Target, a DUF302 domain-containing protein from Lactococcus (possibly one domain of it): MQETVCSELNNQMTQLDFILANFSESREYLEDGYYRVQDFGDGSYELEFSVAGYCGTFDSHPAIKFRMDAETKAVTFLLYRDMVASPIQFFKPETKKDQAFVQERFEQLLAKFYQAKHAN

Starting design, a 71-residue minibinder: NPFVEKIVVILIKKMIYAVEREEENMDKLAKEMAKPLKDPKIFKLFEEQVKNYKENPAIMSFFDLIKSKLQ

A model of the two together, with the target as the first chain:
């Protein structure tokens, strides 16, 4: 029980560390779309998966901006954007319901990034 | 009208990216976005969809700027 919880936390921390080390601010195409990681230098980051949009644009599906505490490694979500959704989703997750929604999408996005370069 | 809906979605995307990326020439972009919004059908649907983002002050401020270019 405790070992399972510790293993899950270590996996997510390992996924995030791998992603931060292996993606860049330049969008990289990996079979199903574009992957980008931005480090804003103030403890905040953005993970973006995107697909081609109209006229050479990119549609985030999604992009998640978050802050990570340097000491505790706690993540606080700052912005959620999905330009493929209908209606388009663009909000700061302030309610408990919105925070839970973004947390689930964040875990899925981490796994998606990790698999994109770790899978074979 | 699916044609009007497509135009409005494009305009909403432009607005969100402009606000998020802090476009250097918001005045020029607002003027360009105002052109298709002179059509009352496009404006009505655009205004209705902008309400989805009414809690975002930057979106609402940029919407006001666009409206100022319609006059």
């Amino acid at each position: 029980m405790q070992e399972t919880v510790c293993s899950e936390l270590n996996n997510q921390m390992t996924q995030l560390d791998f992603i931060l080390a292996n993606f860049s601010e330049s969008r990289e195409y990996l079979e199903d779309g574009y992957y980008r990681v931005q480090d804003f230098g103030d403890g905040s980051y953005e993970l973006e998966f995107s697909v081609a949009g109209y006229c050479g644009t990119f549609d985030s599906h999604p992009a998640i901006k978050f802050r990570m505490d340097a000491e505790t490694k706690a993540v606080t979500f700052l912005l959620y954007r999905d330009m493929v959704a209908s209606p388009i989703q663009f909000f700061k997750p302030e309610t408990k319901k919105d925070q839970a929604f973004v947390q689930e999408r964040f875990e899925q996005l981490l796994a998606k990034f990790y698999q994109a370069k770790h899978a074979n | 009208n699916p044609f009007v809906e497509k135009i409005v979605v494009i305009l909403i995307k432009k607005m969100i990216y402009a606000v998020e990326r802090e476009e250097e020439n918001m005045d020029k972009l607002a003027k360009e976005m105002a052109k298709p919004l002179k059509d009352p059908k496009i404006f009505k649907l655009f205004e209705e969809q902008v309400k989805n983002y009414k809690e975002n002050p930057a979106i609402m401020s940029f919407f006001d700027l666009i409206k100022s270019k319609l006059q």

The site combined strand residues of the target, including Tyr54, Phe58, Asp59, Arg81 and Phe90, with the hydrophobic loop residues Met83 and Ile88. The binder met it mainly through helix 1, supported by Tyr53 from helix 3 and Ile59 from helix 4. All structures here were computed, so every effect on binding is a prediction rather than a measurement.

The first trial changed Tyr53 to Phe and ranked lower than the start. Both rings rested against the target's Phe90, but only tyrosine hydrogen-bonded to the backbone of target Ile88. Since the side chains differ only by a hydroxyl, that bond probably helped hold helix 3 in place.

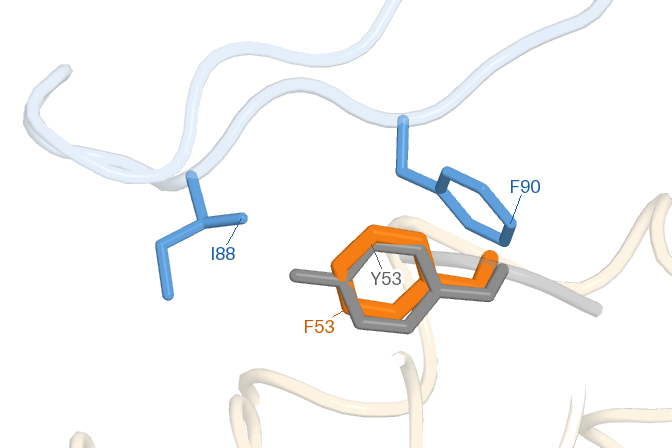
Tyr53 to Phe, with the old side chain in gray, the new one in orange, and target Ile88 and Phe90 in blue. Only one of the repeated predictions is pictured each time, with dashes for its possible hydrogen bonds; the text goes by what most predictions agree on, which may be fewer bonds.

Changing Ile10 to Trp, Lys13 to Ile, Ile16 to Leu and Ile59 to Val was predicted to destabilize the complex severely. Lys13 had formed a salt bridge with target Asp59, while the isoleucines had covered target Tyr54, Met83 and Phe90. The variant could not be placed reliably, leaving the lost charge and the altered shapes as possible causes.

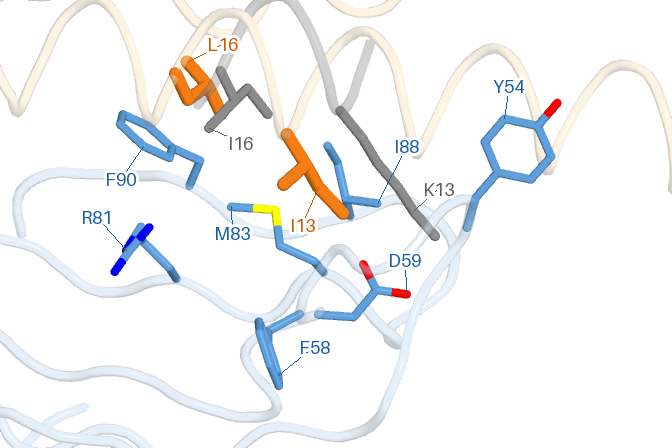
Lys13 to Ile and Ile16 to Leu, with target Asp59, Met83, Ile88 and Phe90.

Ile16 to Phe, tried alone, ranked far lower. Isoleucine had fitted against the target's Met83 and Phe90, and no dependable binding pose emerged with phenylalanine. A rigid ring may be too bulky for this spot despite being hydrophobic.

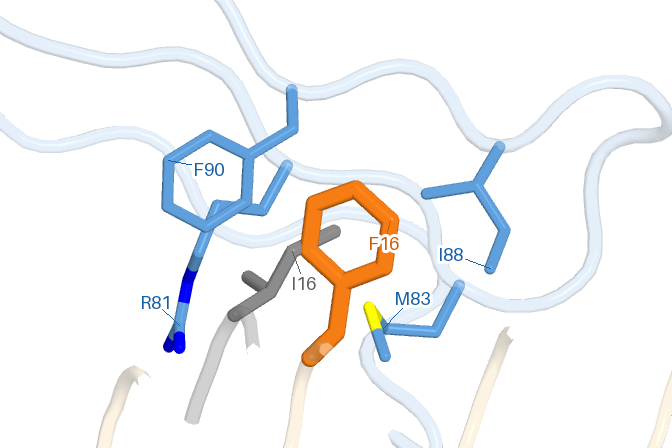
Ile16 to Phe among target Arg81, Met83, Ile88 and Phe90.

The next trial changed Ile16 to Met and underperformed in silico. Methionine still reached target Met83 and Phe90, and binder Glu20 gained contact with Phe90, but the binder's Lys13, Tyr17 and Tyr53 each lost some packing. The longer, flexible chain seemed to fit at its neighbors' expense.

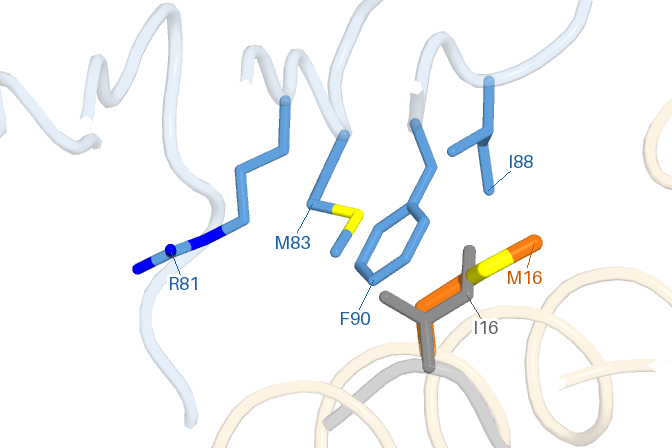
Ile16 to Met among target Arg81, Met83, Ile88 and Phe90.

Asn56 to Tyr, in a binder loop, was predicted to be deleterious. Asparagine had only grazed target Phe90, whereas tyrosine lay against Phe90, Phe91 and Lys92 and hydrogen-bonded to the Lys92 backbone. These added contacts did not explain the decline.

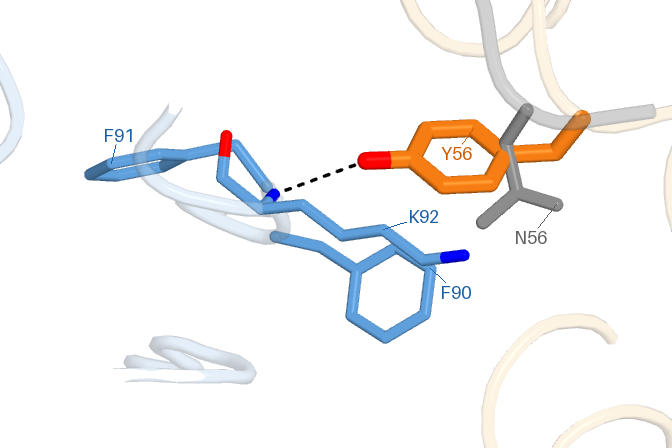
Asn56 to Tyr beside target Phe90, Phe91 and Lys92.

With Ile10 to Tyr, Lys13 to Arg, Tyr17 to Asp and Glu20 to Phe, all in helix 1, predicted affinity decreased sharply. Tyr17 had hydrogen-bonded to the backbone of target Phe58, and Glu20 had paired with target Arg81. Removing those polar anchors may have mattered, but the variant's pose was too uncertain to tell.

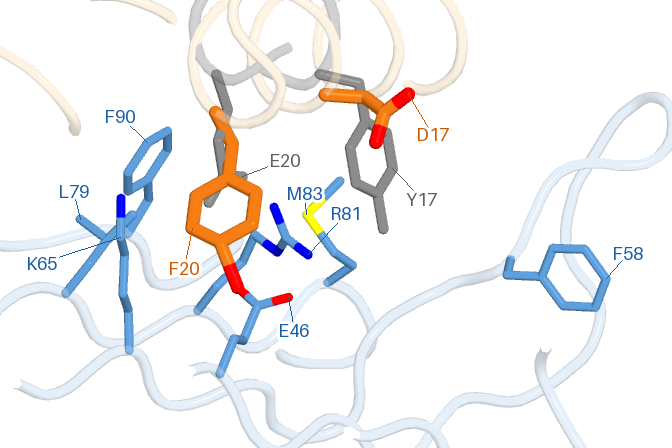
Glu20 to Phe and Tyr17 to Asp, with target Glu46, Phe58, Arg81 and Met83.

A trial combining Val9 to Leu, Ile16 to Val, Glu20 to Asn and Arg21 to Thr ranked far lower. It removed charges that had sat near like charges on the target, but also gave up the salt bridge to target Arg81 and shortened the side chain facing Met83 and Phe90. No trustworthy pose resulted, and the effects could not be separated.

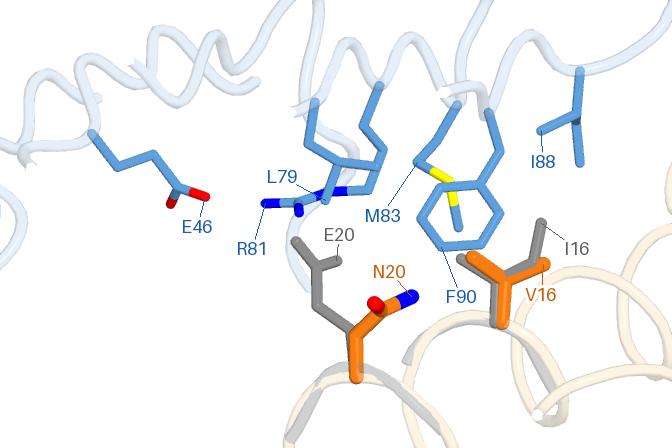
Glu20 to Asn and Ile16 to Val, laid onto the earlier design's pose, with target Glu46, Arg81, Met83 and Phe90.

Tyr17 to Arg was predicted to stabilize the complex, and this variant became the working design. Arginine kept the hydrogen bond to the target's Phe58 backbone and the packing against Met83, while adding a hydrogen bond to Thr57 and a salt bridge with Asp59. Its long stem and positive tip apparently suited a patch where hydrophobic and acidic groups meet. Binder Arg21 also no longer sat close to target Arg27.

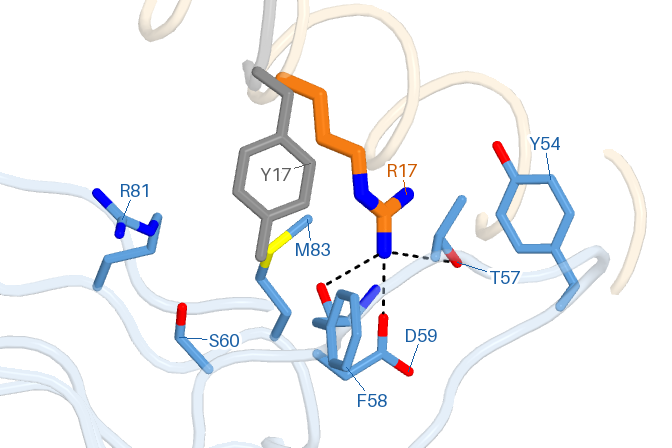
Tyr17 to Arg, with target Thr57, Phe58, Asp59 and Met83.

Adding Asn1 to Ser, Pro2 to Leu, Glu20 to Asp and Arg21 to Glu increased predicted affinity, and all four were carried forward. The shorter Asp20 kept the salt bridge with target Arg81 without lying near the negative Glu46, and binder Ile16 gained contact with target Ile88. Positions 1, 2 and 21 had no persistent contact before or after. Reduced repulsion at position 20 was therefore a plausible reason, although that change was never tested alone.

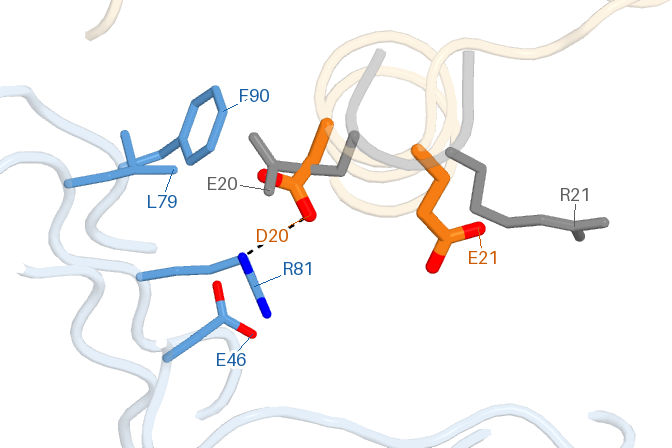
Glu20 to Asp and Arg21 to Glu, with target Glu46, Leu79, Arg81 and Phe90.

Lys31 to Arg, in helix 2, was predicted to be neutral and was not kept. Neither side chain engaged the target. Binder Lys13 and Lys14 lost their packing against target Tyr54, which suggested that those contacts contributed little.

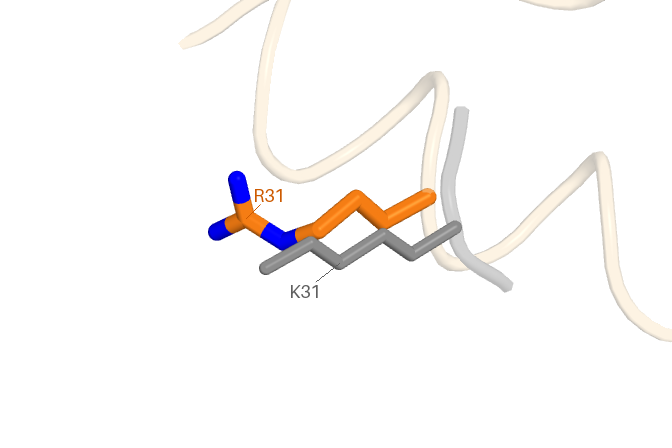
Lys31 to Arg, with no target residue near enough to draw.

Changing Leu70 to Ala left the ranking about level, so the working design stood. This loop position near the binder's C-terminus made no lasting contact with the target in either form.

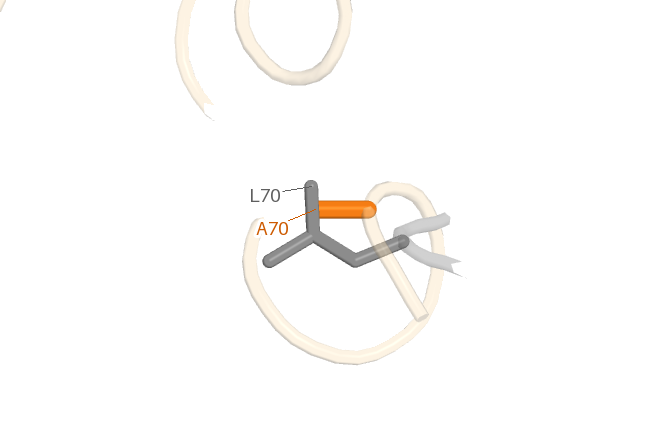
Leu70 to Ala, with no target residue in range.

Asp64 to Lys performed about the same in silico and was set aside. The change reversed a charge on helix 4, but neither residue interacted steadily with the target, which probably explained the indifference.

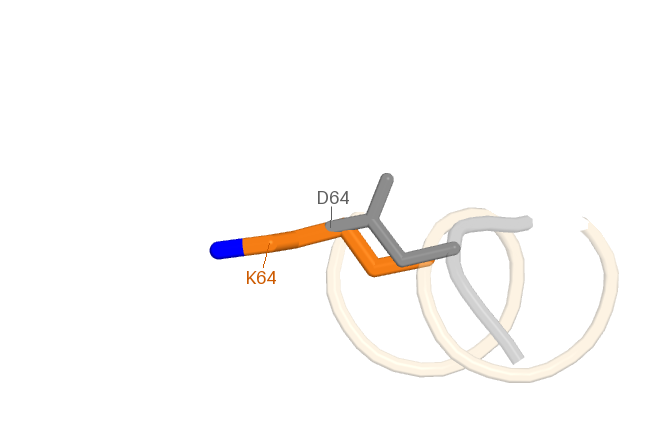
Asp64 to Lys, with the target too distant to be drawn.

Ile16 to His was predicted to be strongly deleterious. In the working design, isoleucine nestled against target Met83, Ile88 and Phe90, while the histidine variant had no reliable pose. A polar ring was likely a poor match for that hydrophobic cluster in both shape and chemistry.

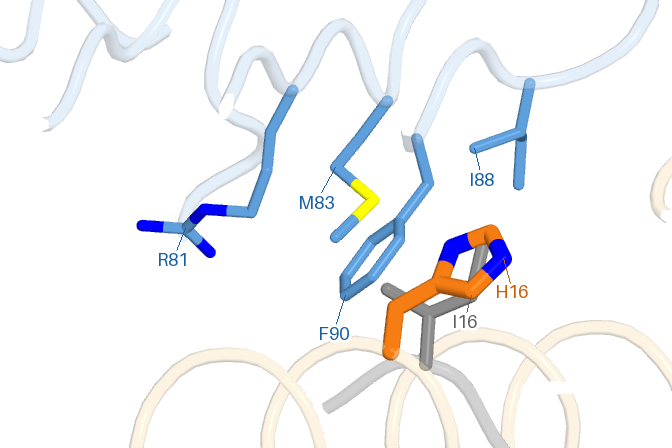
Ile16 to His among target Arg81, Met83, Ile88 and Phe90.

Together, Ile10 to Phe, Lys14 to Leu, Tyr53 to Leu and Asn56 to Tyr ranked far lower. Phe10 still met target Tyr54, but Leu14 did not, and Tyr56 settled against target Leu79 and Phe90. Leu53 lost the hydrogen bond to the target's Ile88 backbone and scarcely reached Phe90, while binder Arg17 lost its bond to target Phe58. New aromatic packing apparently could not offset these combined losses.

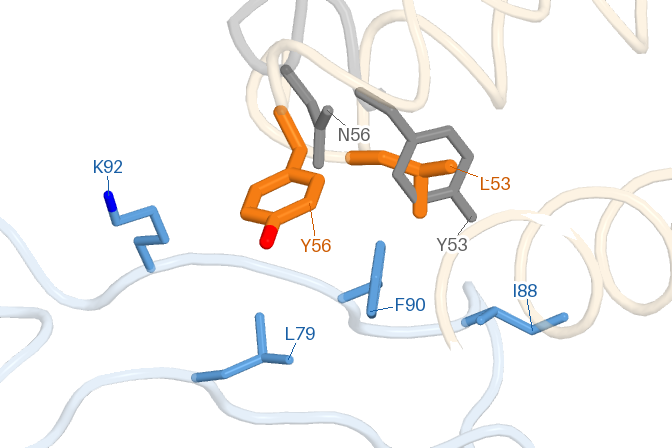
Tyr53 to Leu and Asn56 to Tyr, with target Leu79, Ile88, Phe90 and Lys92.

After Ile10 to Gln, Lys13 to Arg, Arg17 to Ser and Asn56 to Leu, predicted affinity decreased greatly. Arg13 kept the salt bridge to target Asp59 and hydrogen-bonded to Thr57, and Leu56 lay against target Phe90 and Phe91. However, Ser17 retained none of arginine's contacts, and Gln10 only brushed target Tyr54. Either loss may have outweighed the gains.

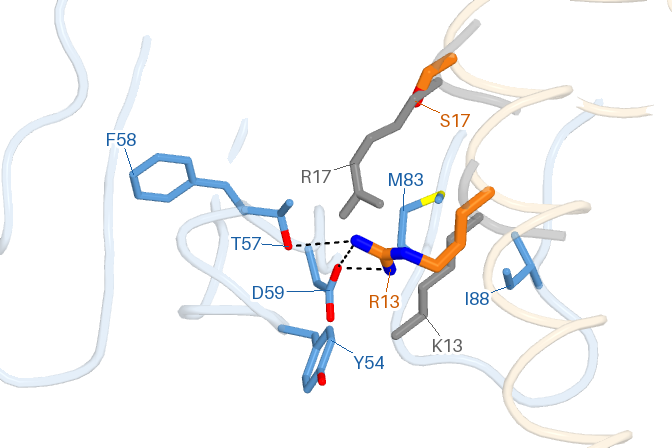
Lys13 to Arg and Arg17 to Ser, with target Thr57, Phe58, Asp59 and Met83.

The combination of Ile10 to Lys, Arg17 to Pro, Tyr53 to Arg and Ile59 to Trp underperformed badly in silico. It replaced side chains that had bonded to the target's backbone or covered its Tyr54 and Phe90, and no credible pose remained. Proline may also have distorted helix 1, though no single change could be blamed.

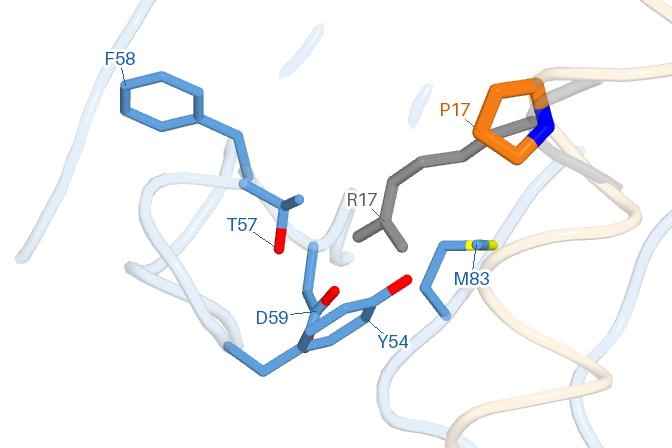
Arg17 to Pro, laid onto the earlier design's pose, with target Thr57, Phe58, Asp59 and Met83.

Changing Lys14 to Met, Ile16 to Val, Val19 to Met and Tyr53 to Val was predicted to destabilize the complex markedly. Met14 hardly reached target Tyr54, Val16 touched target Arg81 in place of Ile88, and Met19 stayed against target Phe90. Val53 lost the backbone hydrogen bond and most of its contact with Phe90, a ring that binder Asp20 also left. Poorer coverage of the target's Ile88 and Phe90 was a likely shared cause.

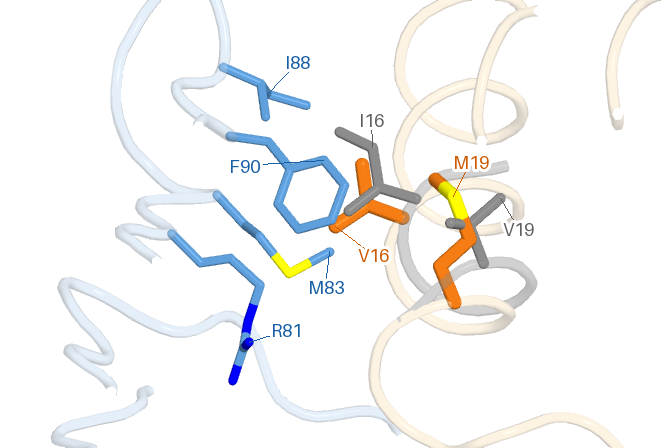
Ile16 to Val and Val19 to Met, with target Arg81, Met83, Ile88 and Phe90.

Glu24 to Lys was predicted to be neutral and was not adopted. This binder loop residue had no stable partner on the target with either charge.

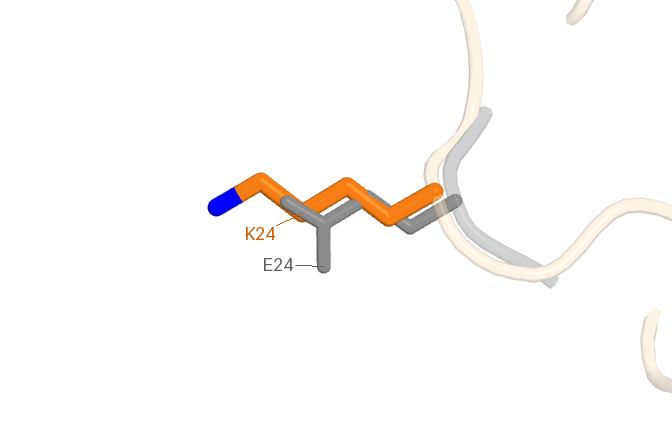
Glu24 to Lys, with no target residue close enough to show.

The best design overall carried Asn1 to Ser, Pro2 to Leu, Tyr17 to Arg, Glu20 to Asp and Arg21 to Glu. It ranked far higher than the start, and its interface was modeled with confidence.

Final design: SLFVEKIVVILIKKMIRAVDEEEENMDKLAKEMAKPLKDPKIFKLFEEQVKNYKENPAIMSFFDLIKSKLQ

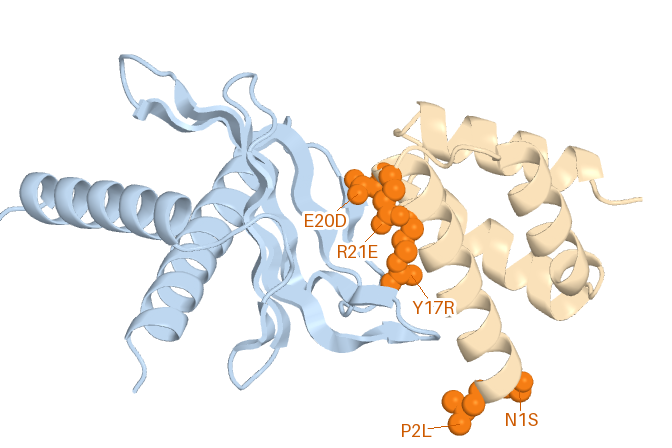
The whole final complex, with the target in pale blue, the binder in pale orange and the side chains that differ from the start as orange spheres.

The predictions favored a helix that met the target's hydrophobic cluster with a closely fitting side chain and paired with the charges around it. Binder position 16 did best as isoleucine, against target Met83, Ile88 and Phe90. Lys13 and Arg17 supplied positive charge to target Asp59, with the arginine also hydrogen-bonding to Thr57 and the Phe58 backbone. An acid at position 20 paired with target Arg81, and aspartate may have been preferable because it stayed clear of Glu46. Position 53 favored tyrosine, with its ring on target Phe90 and its hydroxyl at the Ile88 backbone. Aliphatic residues completed the interface: Ile10 on target Tyr54, Ile12 on target Ile88, and Val19 and Ile59 on target Phe90.

The predictions disfavored phenylalanine, histidine or methionine at binder position 16, loss of the hydroxyl at 53, and tyrosine at 56 despite its extra contacts. Combinations that removed the polar anchors at 13, 17, 20 or 53 all ranked far lower, while single changes away from the interface, at 24, 31, 64 and 70, made little predicted difference.